A nanobody against ribonuclease VapC1 from Aquifex aeolicus

The target, VapC1: MNSEKVFVDGNVIVDIFDERRVNHKYSVQAIRILLANKFDLLTSSDLITTVYYVLSKIDKKKALSDIKEVVNILEIIPFGKAEVEKAIELMEGDKNFKDLEDTLQYVLAKKEGCKLILSNDKSFYSPDIEVLTTEEFCERWNTL

The starting binder, numbered sequentially along its chain: EVQLVESGGGVVQPGGSLRLSCAASGFTYNELFMYWYRQAAGIERELIASIAEGFPNRYVDSVKGRFTISRDNSENTMYLQMNSLRAEDTGLYYCARVVFDEDHLLEYEEYWGQGTLVTVSS

The two are predicted to dock like this:
């Protein structure tokens, strides 16, 4: 089994379930490549509610079904006070961490030992874990 | 009805070669990922090679340079050419294939063959 872990940001999950988004095809392709090659895919519990909120504006019944699919396939990282405090500490100590939500995602990805973060937010900052857009991931995979 | 049937296993001396075959029926998409796994006694199944149209072939480090995965679309058959065989290559070799669901984009099914035994010994 491939035990490498990949953190999937909420915008990639929304891409998968909304055909109108510009990154839809790349995000579906990236996730399918990872699943077929037995990577462990993770996301955070707070991103699940954010994704539901975004998708439910389109179709509430479909949004819930989409979330059920996500939680069946991806591991959901729980977090609490310790993880939030670490994210705050990072933002206070390093001005490159500009967004609390992104910083929390980085903290969770690091805690779980993720080797890659997939995010289509070009401003997502990580000092050590590689961040790729889904298009960049697909291009890299195709050249290997 | 999807079916995978392996063949080509056998007994071979160290340094020898074998070619495994996996005949497939019932698959409709050429973009499917296809795999070879092996299972030694007392160990969990290990993915050793993968092939998919449009992607580079992939290998676990222990077999790189010695094993080659390939396919023949006209025969709907996947192959594993195994060269420079070692005692640690002994095991049951399975082919597998992944098919993604059209309606539930993240769901997939894995299909497996029965396995073919490879024994590397003097």
């Amino acid at each position: 089994m491939n035990s490498e872990k990949v953190f999937v940001d909420g915008n990639v999950i929304v891409d998968i379930f909304d055909e109108r988004r510009v990154n839809h095809k790349y995000s579906v392709q990236a996730i399918r490549i990872l699943l077929a090659n037995k990577f462990d895919l993770l996301t955070s519990s707070d991103l699940i509610t954010t994704v539901y909120y975004v998708l439910s504006k389109i179709d509430k019944k479909k949004a819930l079904s989409d979330i059920k699919e996500v939680v069946n396939i991806l591991e959901i990282i729980p977090f609490g006070k310790a993880e939030v405090e670490k994210a705050i500490e990072l933002m206070e100590g390093d001005k490159n961490f500009k967004d609390l939500e992104d910083t929390l995602q980085y903290v969770l990805a690091k805690k779980e030992g993720c080797k890659l973060i997939l995010s289509n937010d070009k401003s997502f900052y990580s000092p050590d874990i590689e961040v790729l857009t889904t298009e960049e991931f697909c291009e890299r995979w195709n050249t290997l | 009805e999807v079916q995978l049937v392996e063949s080509g296993g056998g007994v071979v001396q160290p340094g020898g070669s074998l070619r495994l075959s996996c005949a497939a029926s019932g698959f409709t998409y050429n973009e499917l990922f296809m795999y070879w796994y092996r299972q030694a006694a007392g160990i969990e199944r290990e993915l050793i090679a993968s092939i998919a149209e449009g992607f580079p072939n992939r290998y676990v480090d222990s077999v790189k340079g010695r094993f080659t995965i390939s396919r023949d679309n006209s025969e709907n058959t996947m192959y594993l050419q195994m060269n420079s065989l070692r005692a640690e290559d002994t095991g049951l070799y399975y082919c597998a294939r992944v098919v993604f669901d059209e309606d539930h984009l993240l769901e997939y099914e894995e299909y497996w063959g029965q396995g073919t035994l490879v024994t590397v010994s003097s």

Nothing was measured in the laboratory: every structure and outcome described here was computed.

In the A52F variant, the predicted interaction with the target was slightly strengthened. Ala52, in the binder's CDR2 loop, had made no steady contact, whereas phenylalanine reached Ile33 on a target helix. The larger nonpolar side chain probably covered hydrophobic surface that a methyl group could not. This variant became the parent sequence, the design on which further changes were made.

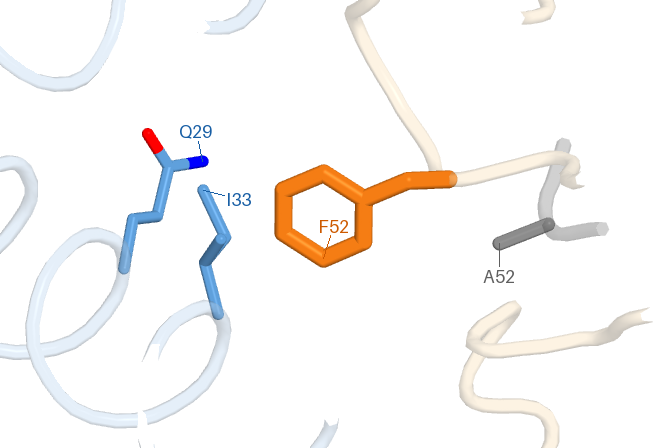
The A52F change beside target Gln29 and Ile33, with the old side chain in gray, the new one in orange and target residues in blue. In every panel, a dashed line is a polar contact in that particular model; the text counts only contacts that most of the models share.

When introduced together, F55S/F100Q/L105W greatly impaired predicted binding. Phe55 in CDR2 had rested against target Ile33, Cys138 and Asn142. In CDR3, Phe100 had covered target Arg32, Leu35 and Ala36, while Leu105 had met Ile16 and hydrogen bonded through its backbone to Arg32 and Glu69. The variant could not be placed reliably on the target and was discarded. Exchanging aromatic rings for polar groups, adding bulk at 105, or both may have been responsible.

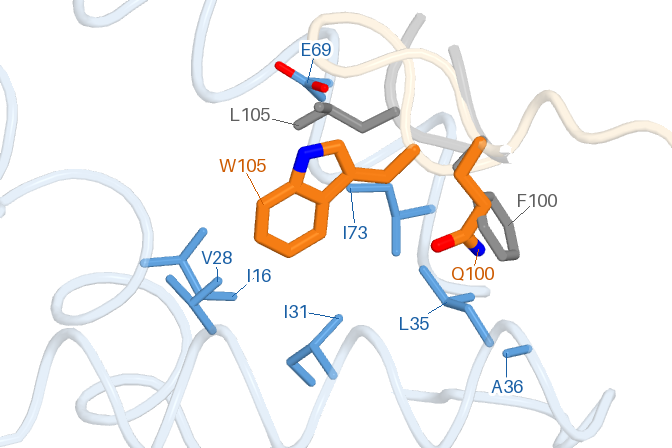
L105W and F100Q near target Ile16, Ile31, Leu35, Ala36 and Glu69, with the old binder overlaid on the new pose.

F55Y was expected to improve binding. Like phenylalanine, Tyr55 lay against target Ile33 and Asn142, but it exchanged Cys138 for Trp141 and Gln29 and formed a hydrogen bond to Gln29. Binder Leu106 also gained target Val70, and binder Glu107 engaged Glu69. Tyrosine plausibly suited this partly polar surface because it kept the ring while adding a hydroxyl. The change was carried forward.

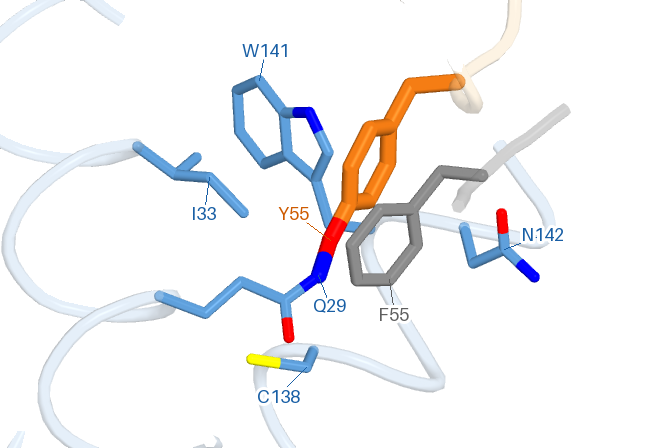
F55Y among target Gln29, Ile33, Cys138, Trp141 and Asn142.

With Y108F present, the binder's modelled hold on the target stayed about the same. Tyr108 in CDR3 had leaned on target Leu35, which phenylalanine only grazed. Elsewhere, binder Phe52 gained target Asn37 and Trp141, while Leu106 lost Ile31 and Ile73. The hydroxyl at 108 appeared dispensable, but the change was not adopted here.

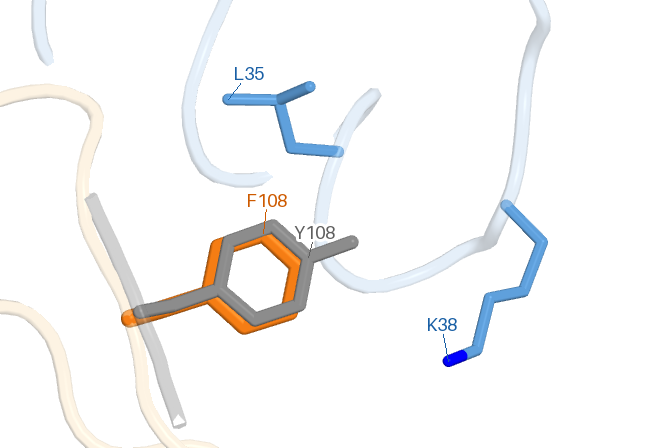
Y108F beside target Leu35 and Lys38.

The D101S variant was predicted to be about as able to bind as the parent sequence. Asp101 in CDR3 had made a backbone hydrogen bond to target Arg32, whereas serine hardly reached that residue. The bond from binder Tyr55 to Gln29 also disappeared, but Arg58 gained one to the backbone of target Leu144. Such gains and losses may have cancelled, and Asp101 stayed.

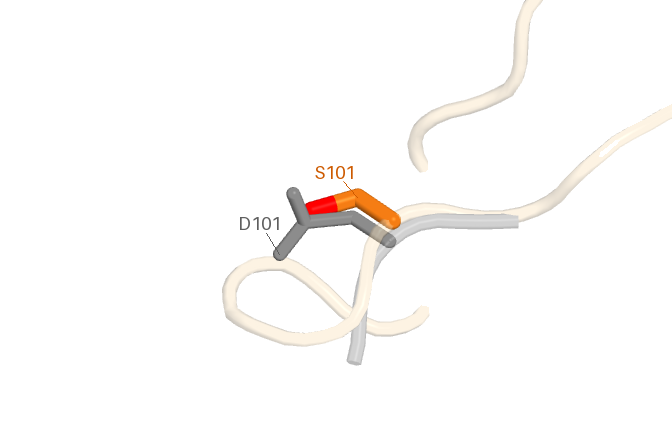
D101S, with no target residue near enough to be drawn.

In the H104G variant, the computed interaction was weakened. His104 in CDR3 had only brushed target Ser65 and Glu69, yet the glycine variant had no dependable bound arrangement. Such light contacts did not explain the loss; glycine may instead have made the loop too flexible to present its neighbors well. The change was dropped.

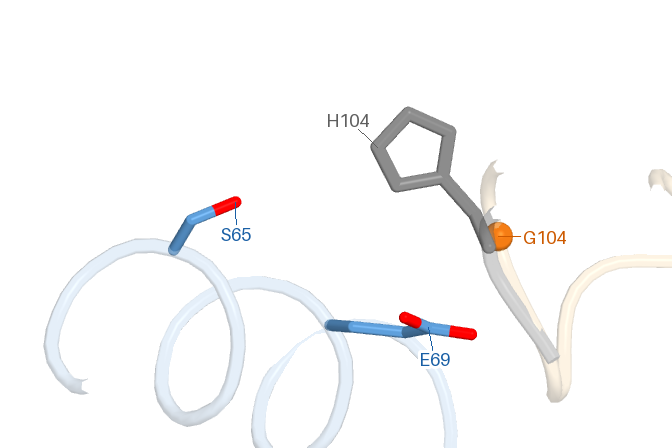
H104G beside target Ser65 and Glu69.

When introduced at the same position, H104Y had little effect on predicted binding. Tyrosine settled more fully against target Glu69, but binder Tyr35 lost its hydrogen bond to the backbone of target Ala36, and Tyr55 lost its bond to Gln29. Either ring therefore seemed acceptable where having no side chain was costly. The parent sequence kept histidine.

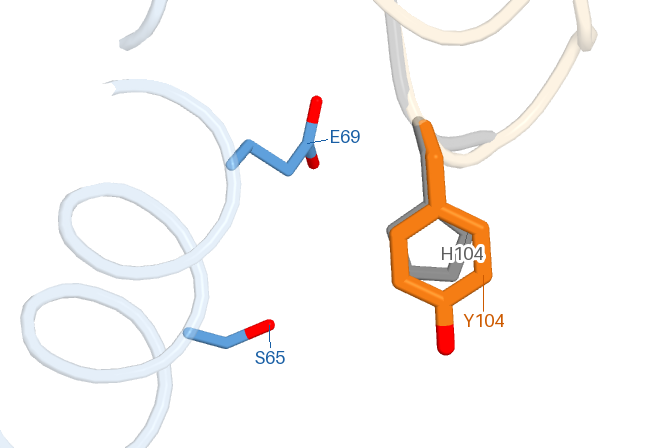
H104Y beside target Ser65 and Glu69.

L106I was expected to leave binding much as it was. Leu106 in CDR3 had occupied a hydrophobic patch formed by target Ile16, Phe17, Ile31, Val70 and Ile73, also touching Glu69 and bonding to it through the binder's backbone. Isoleucine preserved all of this except the Val70 contact, suggesting that the patch tolerated different branching in a nonpolar side chain of equal size. Leucine was retained.

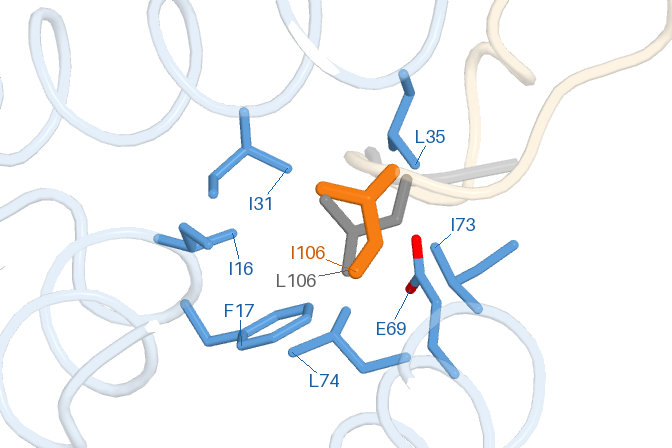
L106I among target Ile16, Phe17, Ile31, Glu69 and Ile73.

With L106R present, the binder's predicted hold loosened sharply. Where leucine had nestled among the target's hydrophobic side chains, the arginine variant yielded no trustworthy placement. Burying a charged group among nonpolar residues is costly, which would explain why isoleucine was tolerated and arginine was not, even with target Glu69 nearby. The variant was set aside.

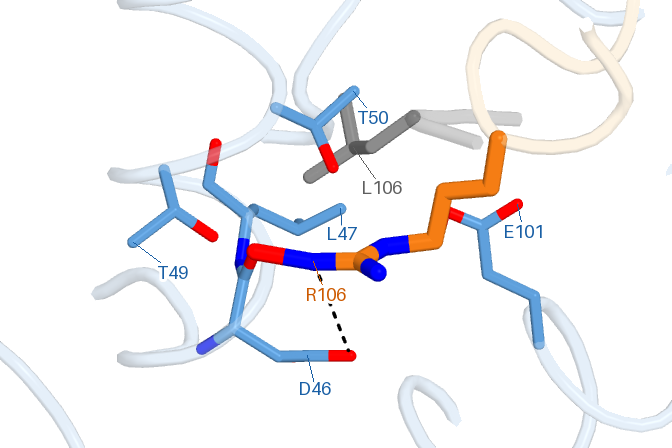
L106R with target Asp46, Leu47, Thr49, Thr50 and Glu101, the old binder being overlaid on the new pose.

The R58Y variant was predicted to leave the binder less able to bind. Arg58 in CDR2 had stretched along Trp141 and Leu144 at the target's C-terminal end, while tyrosine found no lasting contact. A long, flexible, positively charged side chain may have suited this site better than a rigid ring. The parent sequence was unchanged.

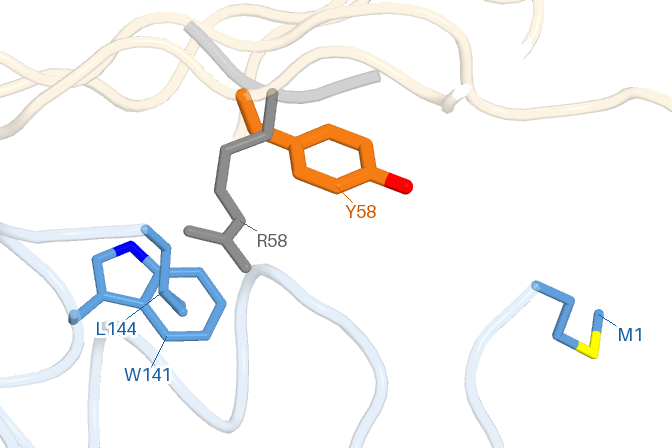
R58Y with target Met1, Trp141 and Leu144.

In the P56W variant, the modelled interaction was probably weakened. Pro56 in CDR2 had touched target Asn142. Tryptophan spread over Asn142, Thr143 and Leu144 and hydrogen bonded to the Asn142 backbone. However, binder Tyr55 lost target Ile33, Leu106 lost Val70, and Glu107 lost its backbone bond to Glu69. The bulky ring may have gained local contacts at the expense of the wider fit, and it was not kept.

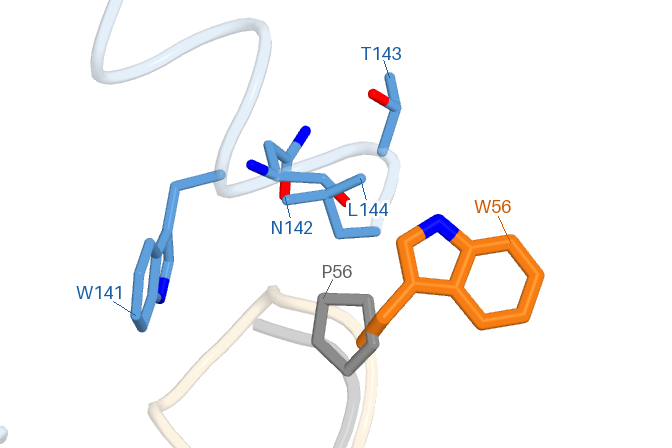
P56W beside target Trp141, Asn142, Thr143 and Leu144.

When introduced into this binder, R58K/L105P/Y108F improved predicted binding. Lys58 kept arginine's contacts with target Trp141 and Leu144 and added hydrogen bonds to their backbones. Pro105 retained target Ile16 and the backbone bond to Arg32, gained Phe17, and gave up the backbone bond to Glu69, consistent with proline's lack of an amide hydrogen. Phe108 lay on target Leu35 as tyrosine had. Lysine's bonds and a stiffer CDR3 were both plausible contributors, but neither change was tested alone. All three entered the parent sequence.

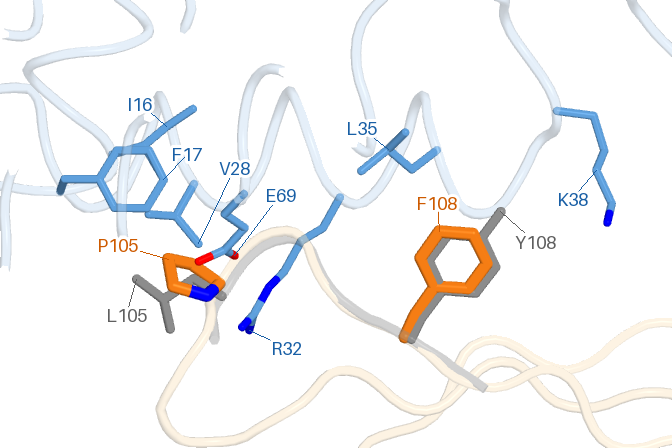
L105P and Y108F with target Ile16, Phe17, Arg32, Leu35 and Glu69.

K58R/H104Y/L106I was expected to weaken binding. Arg58 still lay along target Trp141 and Leu144 but lacked lysine's bonds to their backbones. Tyr104 met target Glu69 as histidine had, and Ile106 traded Val70 for Leu35. Binder Phe33, Phe52 and Val98 also lost contacts with target Arg32, Ile33 and Ala36, respectively. Since H104Y and L106I had each been neutral earlier, suspicion fell on K58R, although a combined effect remained possible. None was carried forward.

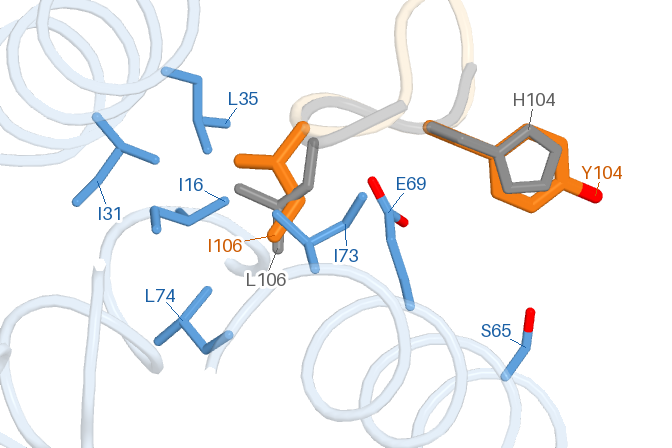
L106I and H104Y with target Ile16, Ile31, Leu35, Ser65, Glu69 and Ile73.

With K58M present, the computed hold on the target loosened greatly. Methionine lost both the packing and the hydrogen bonds at target Trp141 and Leu144, and merely skimmed Asn37. Because methionine is also long and flexible but has no charged amino group, the result suggested that this site needed a positive hydrogen bond donor as well as reach. Lys58 stayed.

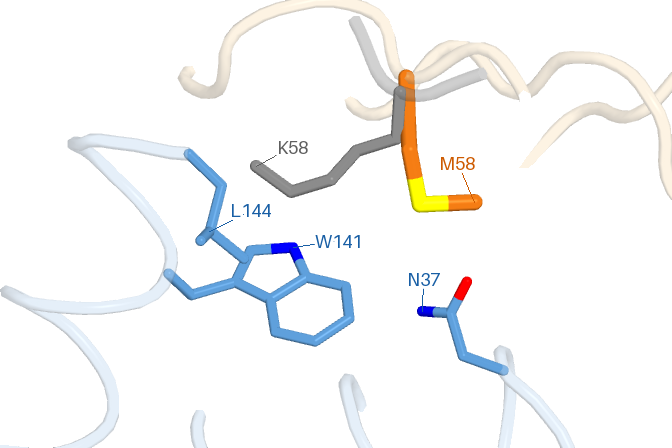
K58M with target Asn37, Trp141 and Leu144.

The N57S/L106I/F108Y variant was predicted to bind about as well as the parent sequence. Asn57 in CDR2 had no persistent contact, and serine only just reached target Leu144. Ile106 again exchanged target Val70 for Leu35, and Tyr108 rested on Leu35 as phenylalanine had. These conservative changes apparently disturbed little, and they were not adopted.

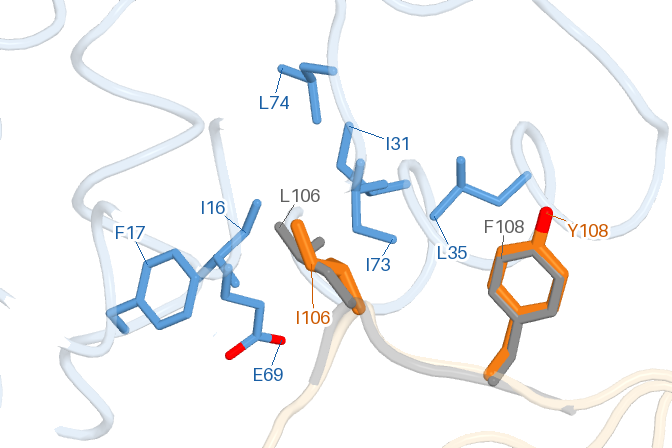
L106I and F108Y with target Ile16, Phe17, Ile31, Leu35, Glu69 and Ile73.

In the P56T variant, the predicted interaction was strengthened. Pro56 had simply rested against target Asn142 and Leu144. Threonine replaced that packing with hydrogen bonding to Asn142, involving both its own backbone and the target's. Unlike proline, threonine offers an amide hydrogen and a hydroxyl. Tryptophan had also bonded to Asn142, so threonine's advantage may have lain in doing so with little bulk. The change was kept.

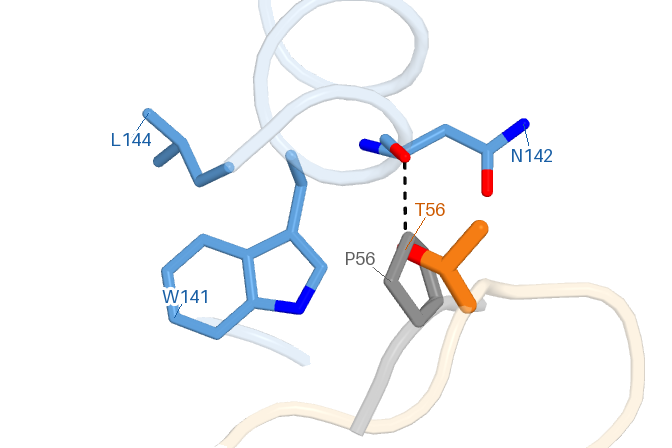
P56T beside target Trp141, Asn142 and Leu144.

The best design overall thus carried A52F/F55Y/P56T/R58K/L105P/Y108F. It was predicted to bind far better than the starting binder, and its interface was modelled with confidence.

Its sequence: EVQLVESGGGVVQPGGSLRLSCAASGFTYNELFMYWYRQAAGIERELIASIFEGYTNKYVDSVKGRFTISRDNSENTMYLQMNSLRAEDTGLYYCARVVFDEDHPLEFEEYWGQGTLVTVSS

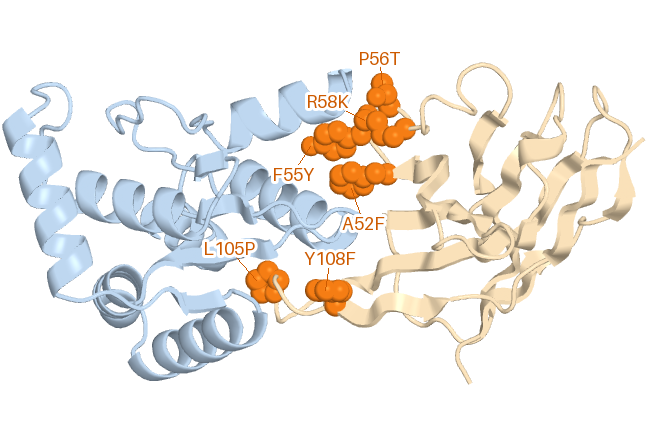
The whole final complex, with the target in pale blue, the binder in pale orange and side chains that differ from the start as orange spheres.

Taken together, the predictions favored a binder that engaged three parts of VapC1. On the helix bearing target Arg32, Ile33, Leu35 and Ala36, they favored aromatic and nonpolar cover from binder Phe33, Tyr35, Phe52, Val98, Phe100 and either tyrosine or phenylalanine at 108, flanked by a salt bridge from Glu110 to target Lys38. At the hydrophobic patch around target Ile16, Phe17, Ile31 and Ile73, they favored leucine or isoleucine at binder position 106, with histidine or tyrosine at 104 and, as part of a combined change, proline at 105. Toward the target's C-terminal end, they favored side chains capable of hydrogen bonding: tyrosine at 55, spanning target Gln29 and Trp141, a compact threonine at 56, and a positive residue at 58, apparently best lysine.

The predictions disfavored arginine at 106, glycine at 104, methionine or tyrosine at 58, probably tryptophan at 56, and removal of the rings at 55 and 100 combined with added bulk at 105.